The target is a DUF2267 domain-containing protein from Chelatococcus reniformis.

Target sequence: MIKTSLHAFAERTLDAAKISSNDVRELATRILPHDIMHRDEADLLIALDRMIDDKPTAWDDLFVRLIVDFVVWSMRPTGRVNADIAAWLTTSLAAGNGPTEAGVAAALEIVREAEQVDEALVSFVLQGAQDKRRINAPLHPHRQPRAA

Starting minibinder: HEEEEEEEEEEDEEADEQLERLIEDLIEAFEMYEELMSNGDDPDEEEFEIILLLIEKLAASIRELEEEKEQ

Predicted complex (target, then binder):
């Protein structure tokens, strides 16, 4: 499902522990000229975003656009984020050391652009905004999401 | 088999649980809104706009869910 050029991109950027501005341009123009077409591609980009800290603003811009367009307009049903999509997306964004700022930004833009959004994604965005604001403030330990 | 009745009961329970989660999230969003307002004269406008957006989406979802239950 993942094309060879995208797999090679992931290996190269992970080995370098960096995504350069030239890497972003190559991704947008050569590797994904038709954007994301499969969930596996979204998961790979989300993982790269989580795993690599040294990234330019251009990555954040491209990443958000690709994820938003895929989730809202490529996935079924279009314009809506149902419970299954929300569960997948929030799980992917929150994996490892996530979520990142770009991951929360992508989720926020999905909430902004979609006609209907499952509450799990809205809750995810709420939590991301709260964590950023309260990183040094006392927080009730039981506010983290629980398994259903 | 009574699969059809079972599915209807699960849908009703799912809708009630969804409404409860929506209401809890809306309360949390209002609490965050109040915190931003208590940060003095000029809270972060971006955070403020985000919270208002989330409140709008939650309120819309609650209204749609209530309309479905009335049918």
């Amino acid at each position: 499902m993942i094309k060879t050029s995208l797999h090679a991109f992931a290996e190269r950027t992970l080995d370098a522990a960096k995504i350069s501005s030239n890497d972003v341009r190559e991704l947008a123009t050569r590797i994904l000229p038709h954007d994301i077409m499969h969930r596996d591609e979204a998961d790979l980009l989300i993982a790269l975003d989580r795993m690599i800290d040294d990234k330019p603003t251009a990555w954040d811009d491209l990443f958000v656009r690709l994820i938003v367009d895929f989730v809202v307009w490529s996935m079924r049903p279009t314009g809506r984020v149902n419970a299954d999509i929300a569960a997948w997306l929030t799980t992917s964004l929150a994996a490892g050391n996530g979520p990142t700022e770009a991951g929360v930004a992508a989720a926020l833009e999905i909430v902004r652009e979609a006609e209907q959004v499952d509450e799990a994604l809205v809750s995810f965005v709420l939590q991301g905004a709260q964590d950023k604001r309260r990183i040094n403030a006392p927080l009730h330990p039981h506010r983290q999401p629980r398994a259903a | 088999h009574e699969e059809e009745e079972e599915e209807e009961e699960e849908e009703d329970e799912e809708a009630d649980e969804q409404l409860e989660r929506l209401i809890e999230d809306l309360i949390e969003a209002f609490e965050m809104y109040e915190e931003l307002m208590s940060n003095g004269d000029d809270p972060d406008e971006e955070e403020f706009e985000i919270i208002l957006l989330l409140i709008e989406k939650l309120a819309a979802s609650i209204r749609e869910l209530e309309e479905e239950k009335e049918q």

All structures and binding effects here are computed by a model, not measured.

Step 1 is E47Y/L54E. The binder's Glu47 forms a salt bridge with target Arg133, and Leu54, also on its second helix, lies against target Val122, Val125 and Leu126. How does the variant compare?

Result: It is predicted to bind worse, with no reliable placement on the target, and is dropped. Losing the ion pair or burying a charge among hydrophobic residues could each be responsible.

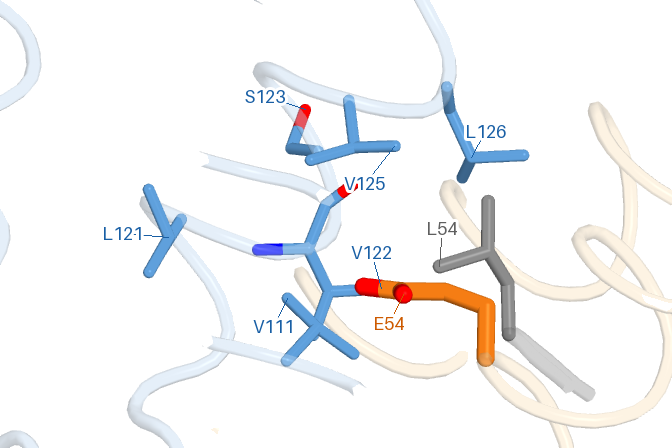
L54E, overlaid on the earlier pose, near target Val122, Val125 and Leu126, with the old side chain gray, the new one orange and target residues blue. Throughout, dashed lines are the polar contacts of just the one model drawn; some don't hold up in repeat predictions, and the text doesn't count them.

Step 2 is L54I/K57H. Near Leu54's hydrophobic patch, binder Lys57 rests on target Val111 and hydrogen-bonds to the backbone of Val111 and Ala114. What is the effect?

Result: The score is about level, so the start remains the running best. Ile54 loses target Val122, while His57 keeps the Val111 contacts and reaches Val117 and Val122. Binder Glu49 also pairs with target Arg112. Gains and losses may cancel.

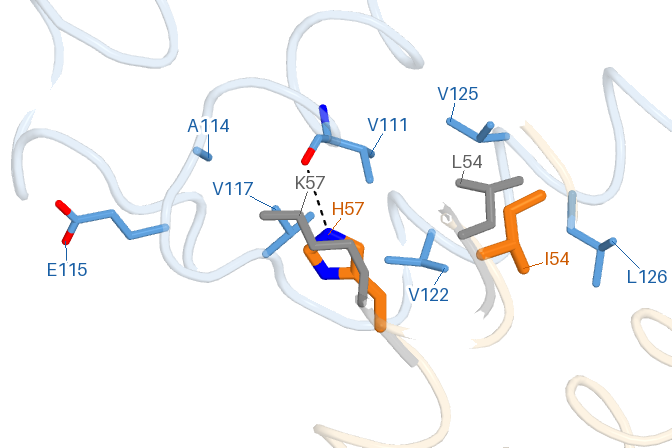
L54I/K57H with target Val111, Ala114, Val117, Val122, Val125 and Leu126.

Step 3 is L58A, on the second helix, where the leucine touches target Val122. What follows?

Result: The mutation is computed to be unfavorable and is discarded. The model finds no convincing complex, probably because alanine is too short to cover Val122.

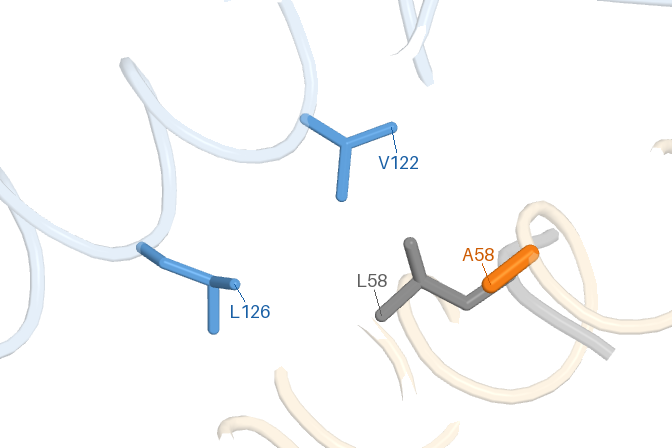
L58A beside target Val122 and Leu126.

Step 4 is K57E, reversing the charge of the lysine that bonds to the target backbone at Val111 and Ala114. How does it fare?

Result: The predicted effect is negative, the docking is uncertain, and Lys57 stays. Glutamate cannot donate hydrogen bonds to backbone carbonyls, a likely cause.

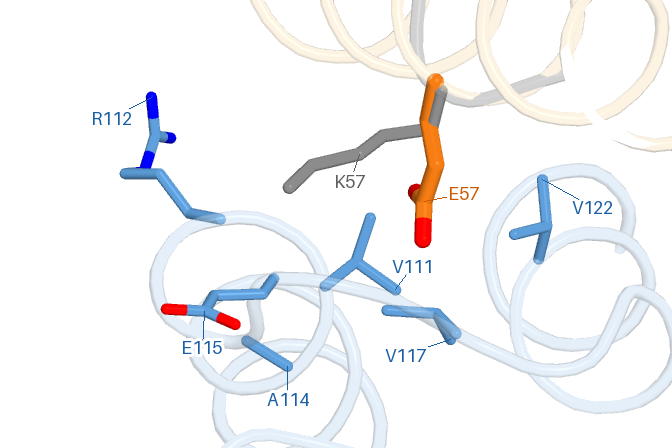
K57E, overlaid on the earlier pose, near target Val111, Ala114 and Glu115.

Step 5 is I50T/K57A. On the second helix, Ile50 contacts target Leu108, and Lys57 holds the same backbone site. What happens?

Result: The pair is inferior by the score, has no dependable pose, and is set aside. Threonine is less hydrophobic and alanine has no side-chain donor, so either may contribute.

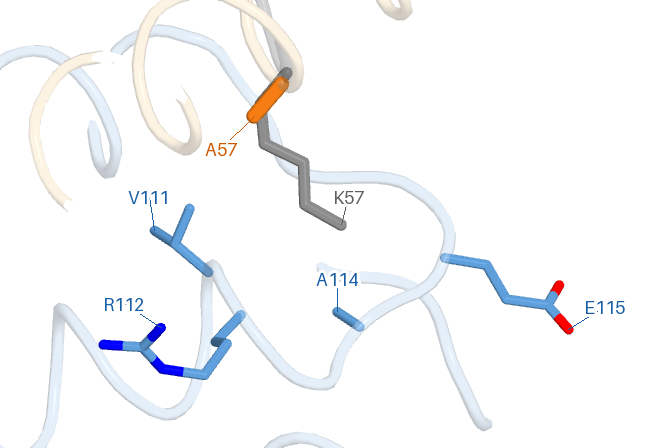
K57A, overlaid on the earlier pose, near target Val111 and Ala114.

Step 6 is E35K/I50A. Glu35, on the binder's first helix, pairs with target Arg134, while Ile50 covers target Leu108. What does the model predict?

Result: This variant is predicted to bind worse and is rejected, its position unresolved. Lysine may be repelled by the target's arginines, and alanine may leave Leu108 exposed.

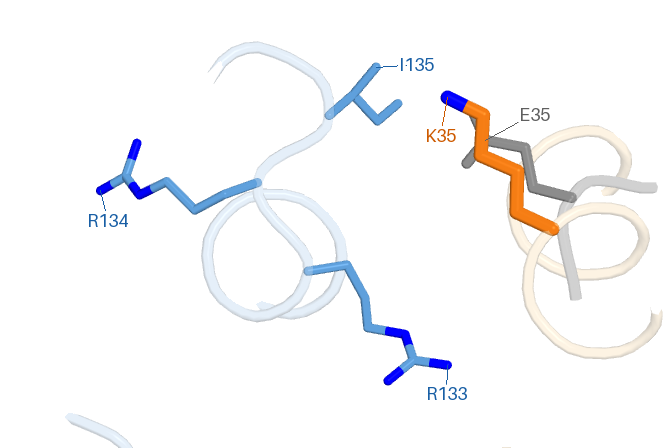
E35K near target Arg133 and Arg134.

Step 7 is E35Y, putting an aromatic ring in place of the glutamate paired with target Arg134. What is the outcome?

Result: The predicted effect is neutral, and Glu35 stays. Tyr35 only grazes target Arg133. The salt bridge therefore seems dispensable, suggesting that step 6 suffered from the added positive charge or from I50A.

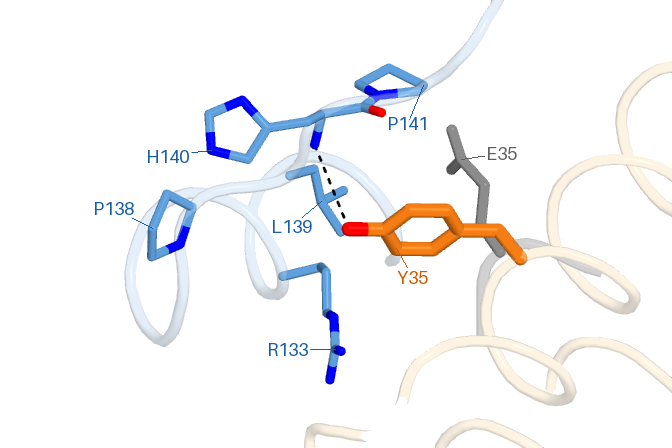
E35Y near target Arg133 and Pro138, with the old binder overlaid on the new pose.

Step 8 is E31G/I51V, one mutation on each helix. Neither original residue has a consistent target contact. How does the pair do?

Result: Predicted binding is essentially unchanged, and neither is kept. The new residues also stay clear of the target, which plausibly explains the tolerance.

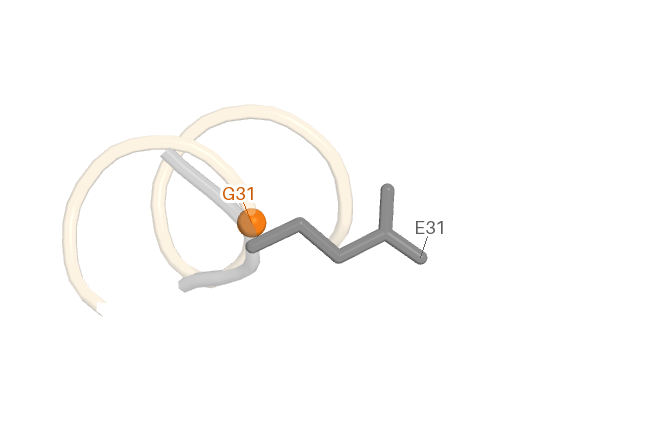
E31G, with the old binder overlaid on the new pose and no target residue near enough to draw.

Step 9 is M32E/K57Q. Met32, on the first helix, lies against target Ala129 and Gln130, and Lys57 bonds to the target backbone. What is the effect?

Result: The pair is computed to be unfavorable, yields no trustworthy complex, and is dropped. Glutamate may suit Met32's nonpolar contact poorly, while glutamine is shorter than lysine and uncharged. Their effects cannot be separated.

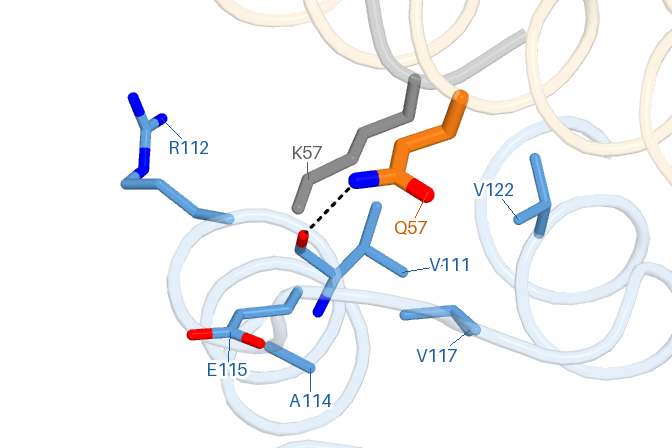
K57Q near target Val111, Ala114 and Val117.

Step 10 is K57M/S61W. Lys57 supplies its backbone hydrogen bonds, and binder Ser61, a helical turn along, brushes target Val117. What follows?

Result: The variant is inferior by the score and cannot be placed reliably, so the start still stands. Methionine lacks lysine's donor group, and tryptophan may be too bulky.

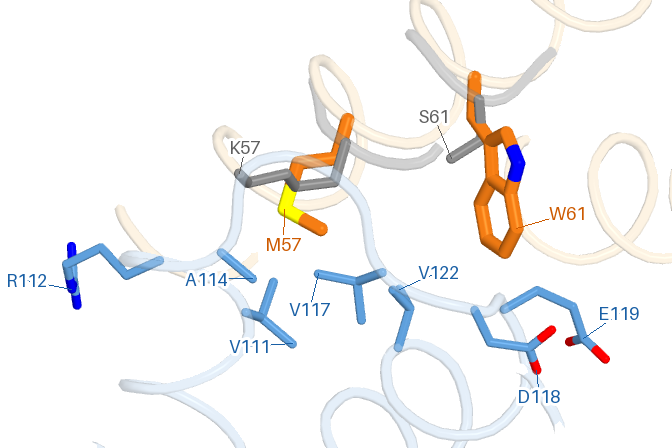
K57M/S61W, overlaid on the earlier pose, near target Val111, Ala114, Val117 and Glu119.

Step 11 is M32F, replacing the methionine that meets target Ala129 and Gln130. How does it compare?

Result: It is predicted to bind better and becomes the running best. Phe32 keeps both contacts and adds target Leu126 and Arg133, while binder Glu28 settles against Leu126. The broad, rigid ring probably covers this face of the target helix more fully.

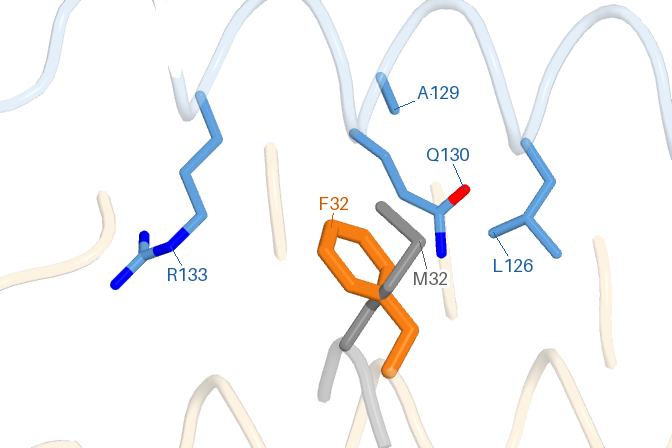
M32F with target Leu126, Ala129, Gln130 and Arg133.

Step 12 is E34A/L36I, both on the first helix. Glu34 has no lasting target contact, and Leu36 leans on target Arg133. What happens?

Result: The predicted effect is positive, and both are carried forward. Ala34 makes no steady contact and Ile36 only skims Arg133, so the contacts do not explain the gain.

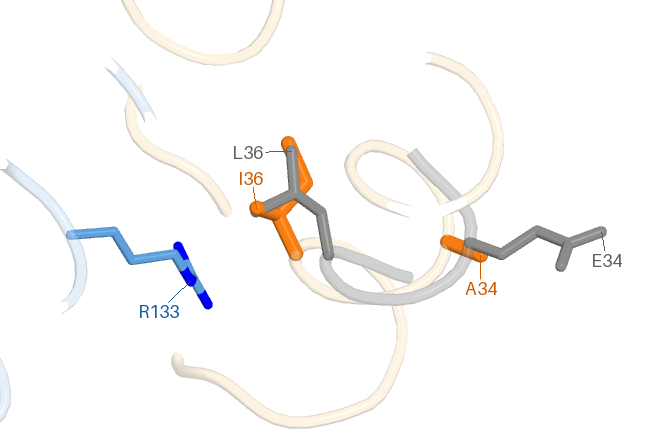
E34A/L36I with target Arg133.

Step 13 is D25T/S61I. Asp25, on the first helix, sits close to the like-charged target Glu119, and Ser61 lightly touches target Val117. What is the outcome?

Result: The pair is superior by the score and joins the running best. Thr25 hydrogen-bonds to Glu119 and contacts target Ser123, and Ile61 rests against Glu119, though binder Glu28 loses its hold on target Leu126. Relief of charge repulsion and added packing are both plausible causes.

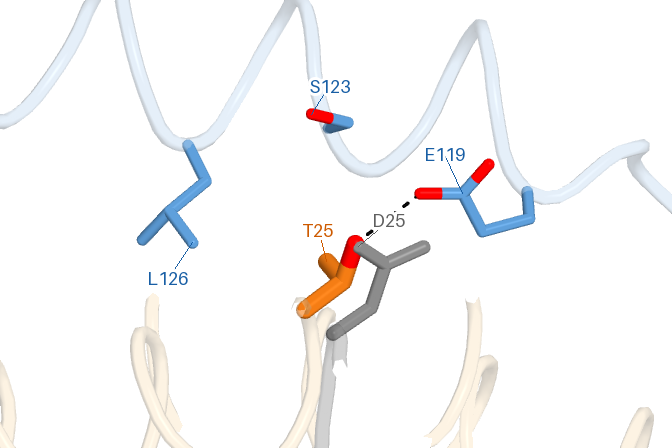
D25T with target Glu119, Ser123 and Leu126.

Step 14 is E28R/D42G. Glu28, on the first helix, now only brushes target Leu126 and Gln130, and Asp42, in the binder's loop, has no regular target contact. How does the variant fare?

Result: It is computed to be favorable, and both mutations are kept. Arg28 hydrogen-bonds to target Ser123 and lies along Leu126. Its long chain and donor tip may explain the gain, though a more flexible loop could also contribute.

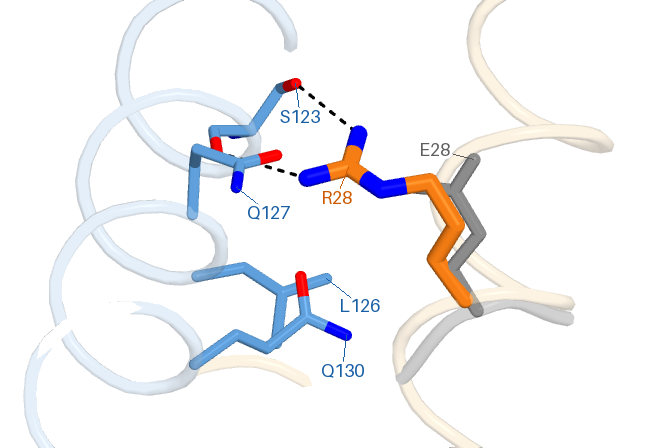
E28R with target Ser123, Leu126, Gln127 and Gln130.

Step 15 is L26K/N39D. Leu26, on the first helix, makes no stable target contact, while Asn39, in the loop, hydrogen-bonds to target Arg133. What does the model predict?

Result: The score hardly moves, and neither is adopted. Lys26 stays off the interface and Asp39 forms a salt bridge with Arg133. However, binder Glu47, Lys57 and Ile61 lose packing against target Arg133, Val117 and Glu119, respectively, which may offset it.

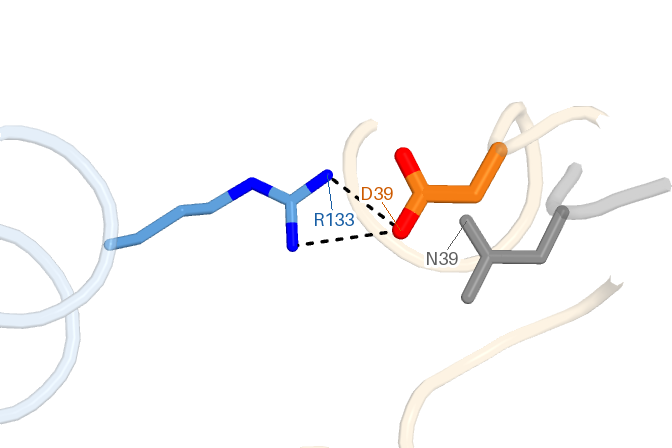
N39D beside target Arg133.

Step 16 is S38A, at the end of the first helix, where the serine has no persistent target contact. What is the effect?

Result: The variant is predicted to bind worse, so Ser38 stays. Ala38 also stays clear of the target. Binder Ala29 gains target Leu126, but Glu35 and Asn39 lose their contacts with target Arg133. The serine may help shape the turn that positions them.

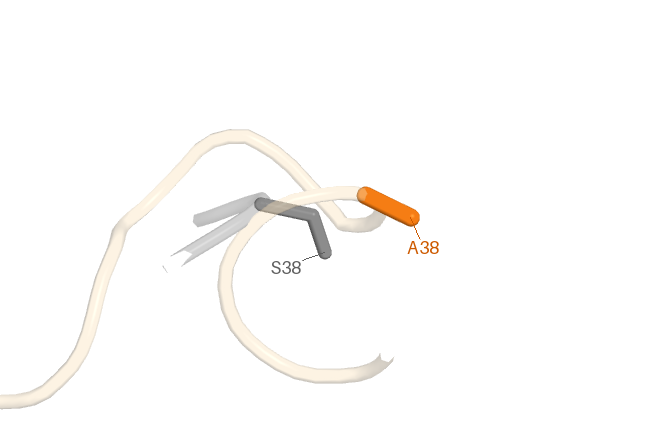
S38A, with the old binder overlaid on the new pose and no target residue near enough to draw.

The overall best is the design from step 14, carrying D25T/E28R/M32F/E34A/L36I/D42G/S61I. It is predicted to bind far better than the start, with a confidently modelled interface.

Final sequence: HEEEEEEEEEEDEEADEQLERLIETLIRAFEFYAEIMSNGDGPDEEEFEIILLLIEKLAAIIRELEEEKEQ

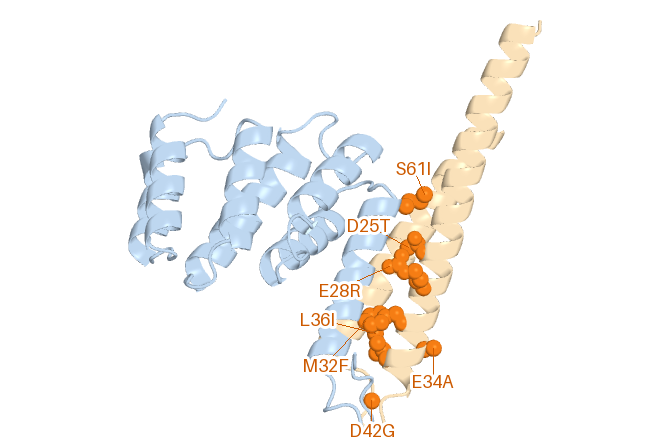
The final complex, with the target pale blue, the binder pale orange and side chains that differ from the start as orange spheres.

Against this target, the predictions favor hydrophobic side chains at binder positions 50, 53, 54 and 58, covering target Leu108, Val111, Val122, Val125 and Leu126. Position 57 appears to need a donor that reaches the target backbone at Val111: lysine serves, and histidine is tolerated alongside L54I. An aromatic ring at 32 suits the surface from target Leu126 to Arg133.

Around that core, the best design places uncharged Thr25 and Ile61 by target Glu119 and the long donor Arg28 at target Ser123, although each arrived with a second mutation. Binder Glu35, Asn39 and Glu47 surround target Arg133, apparently helped by Ser38, and binder Glu49 pairs with target Arg112.

The predictions argue against alanine at 58 or 38 and glutamate at 57. Less directly, they discourage shrinking 50, charging 32 or 54, and placing an acid at 25 beside target Glu119.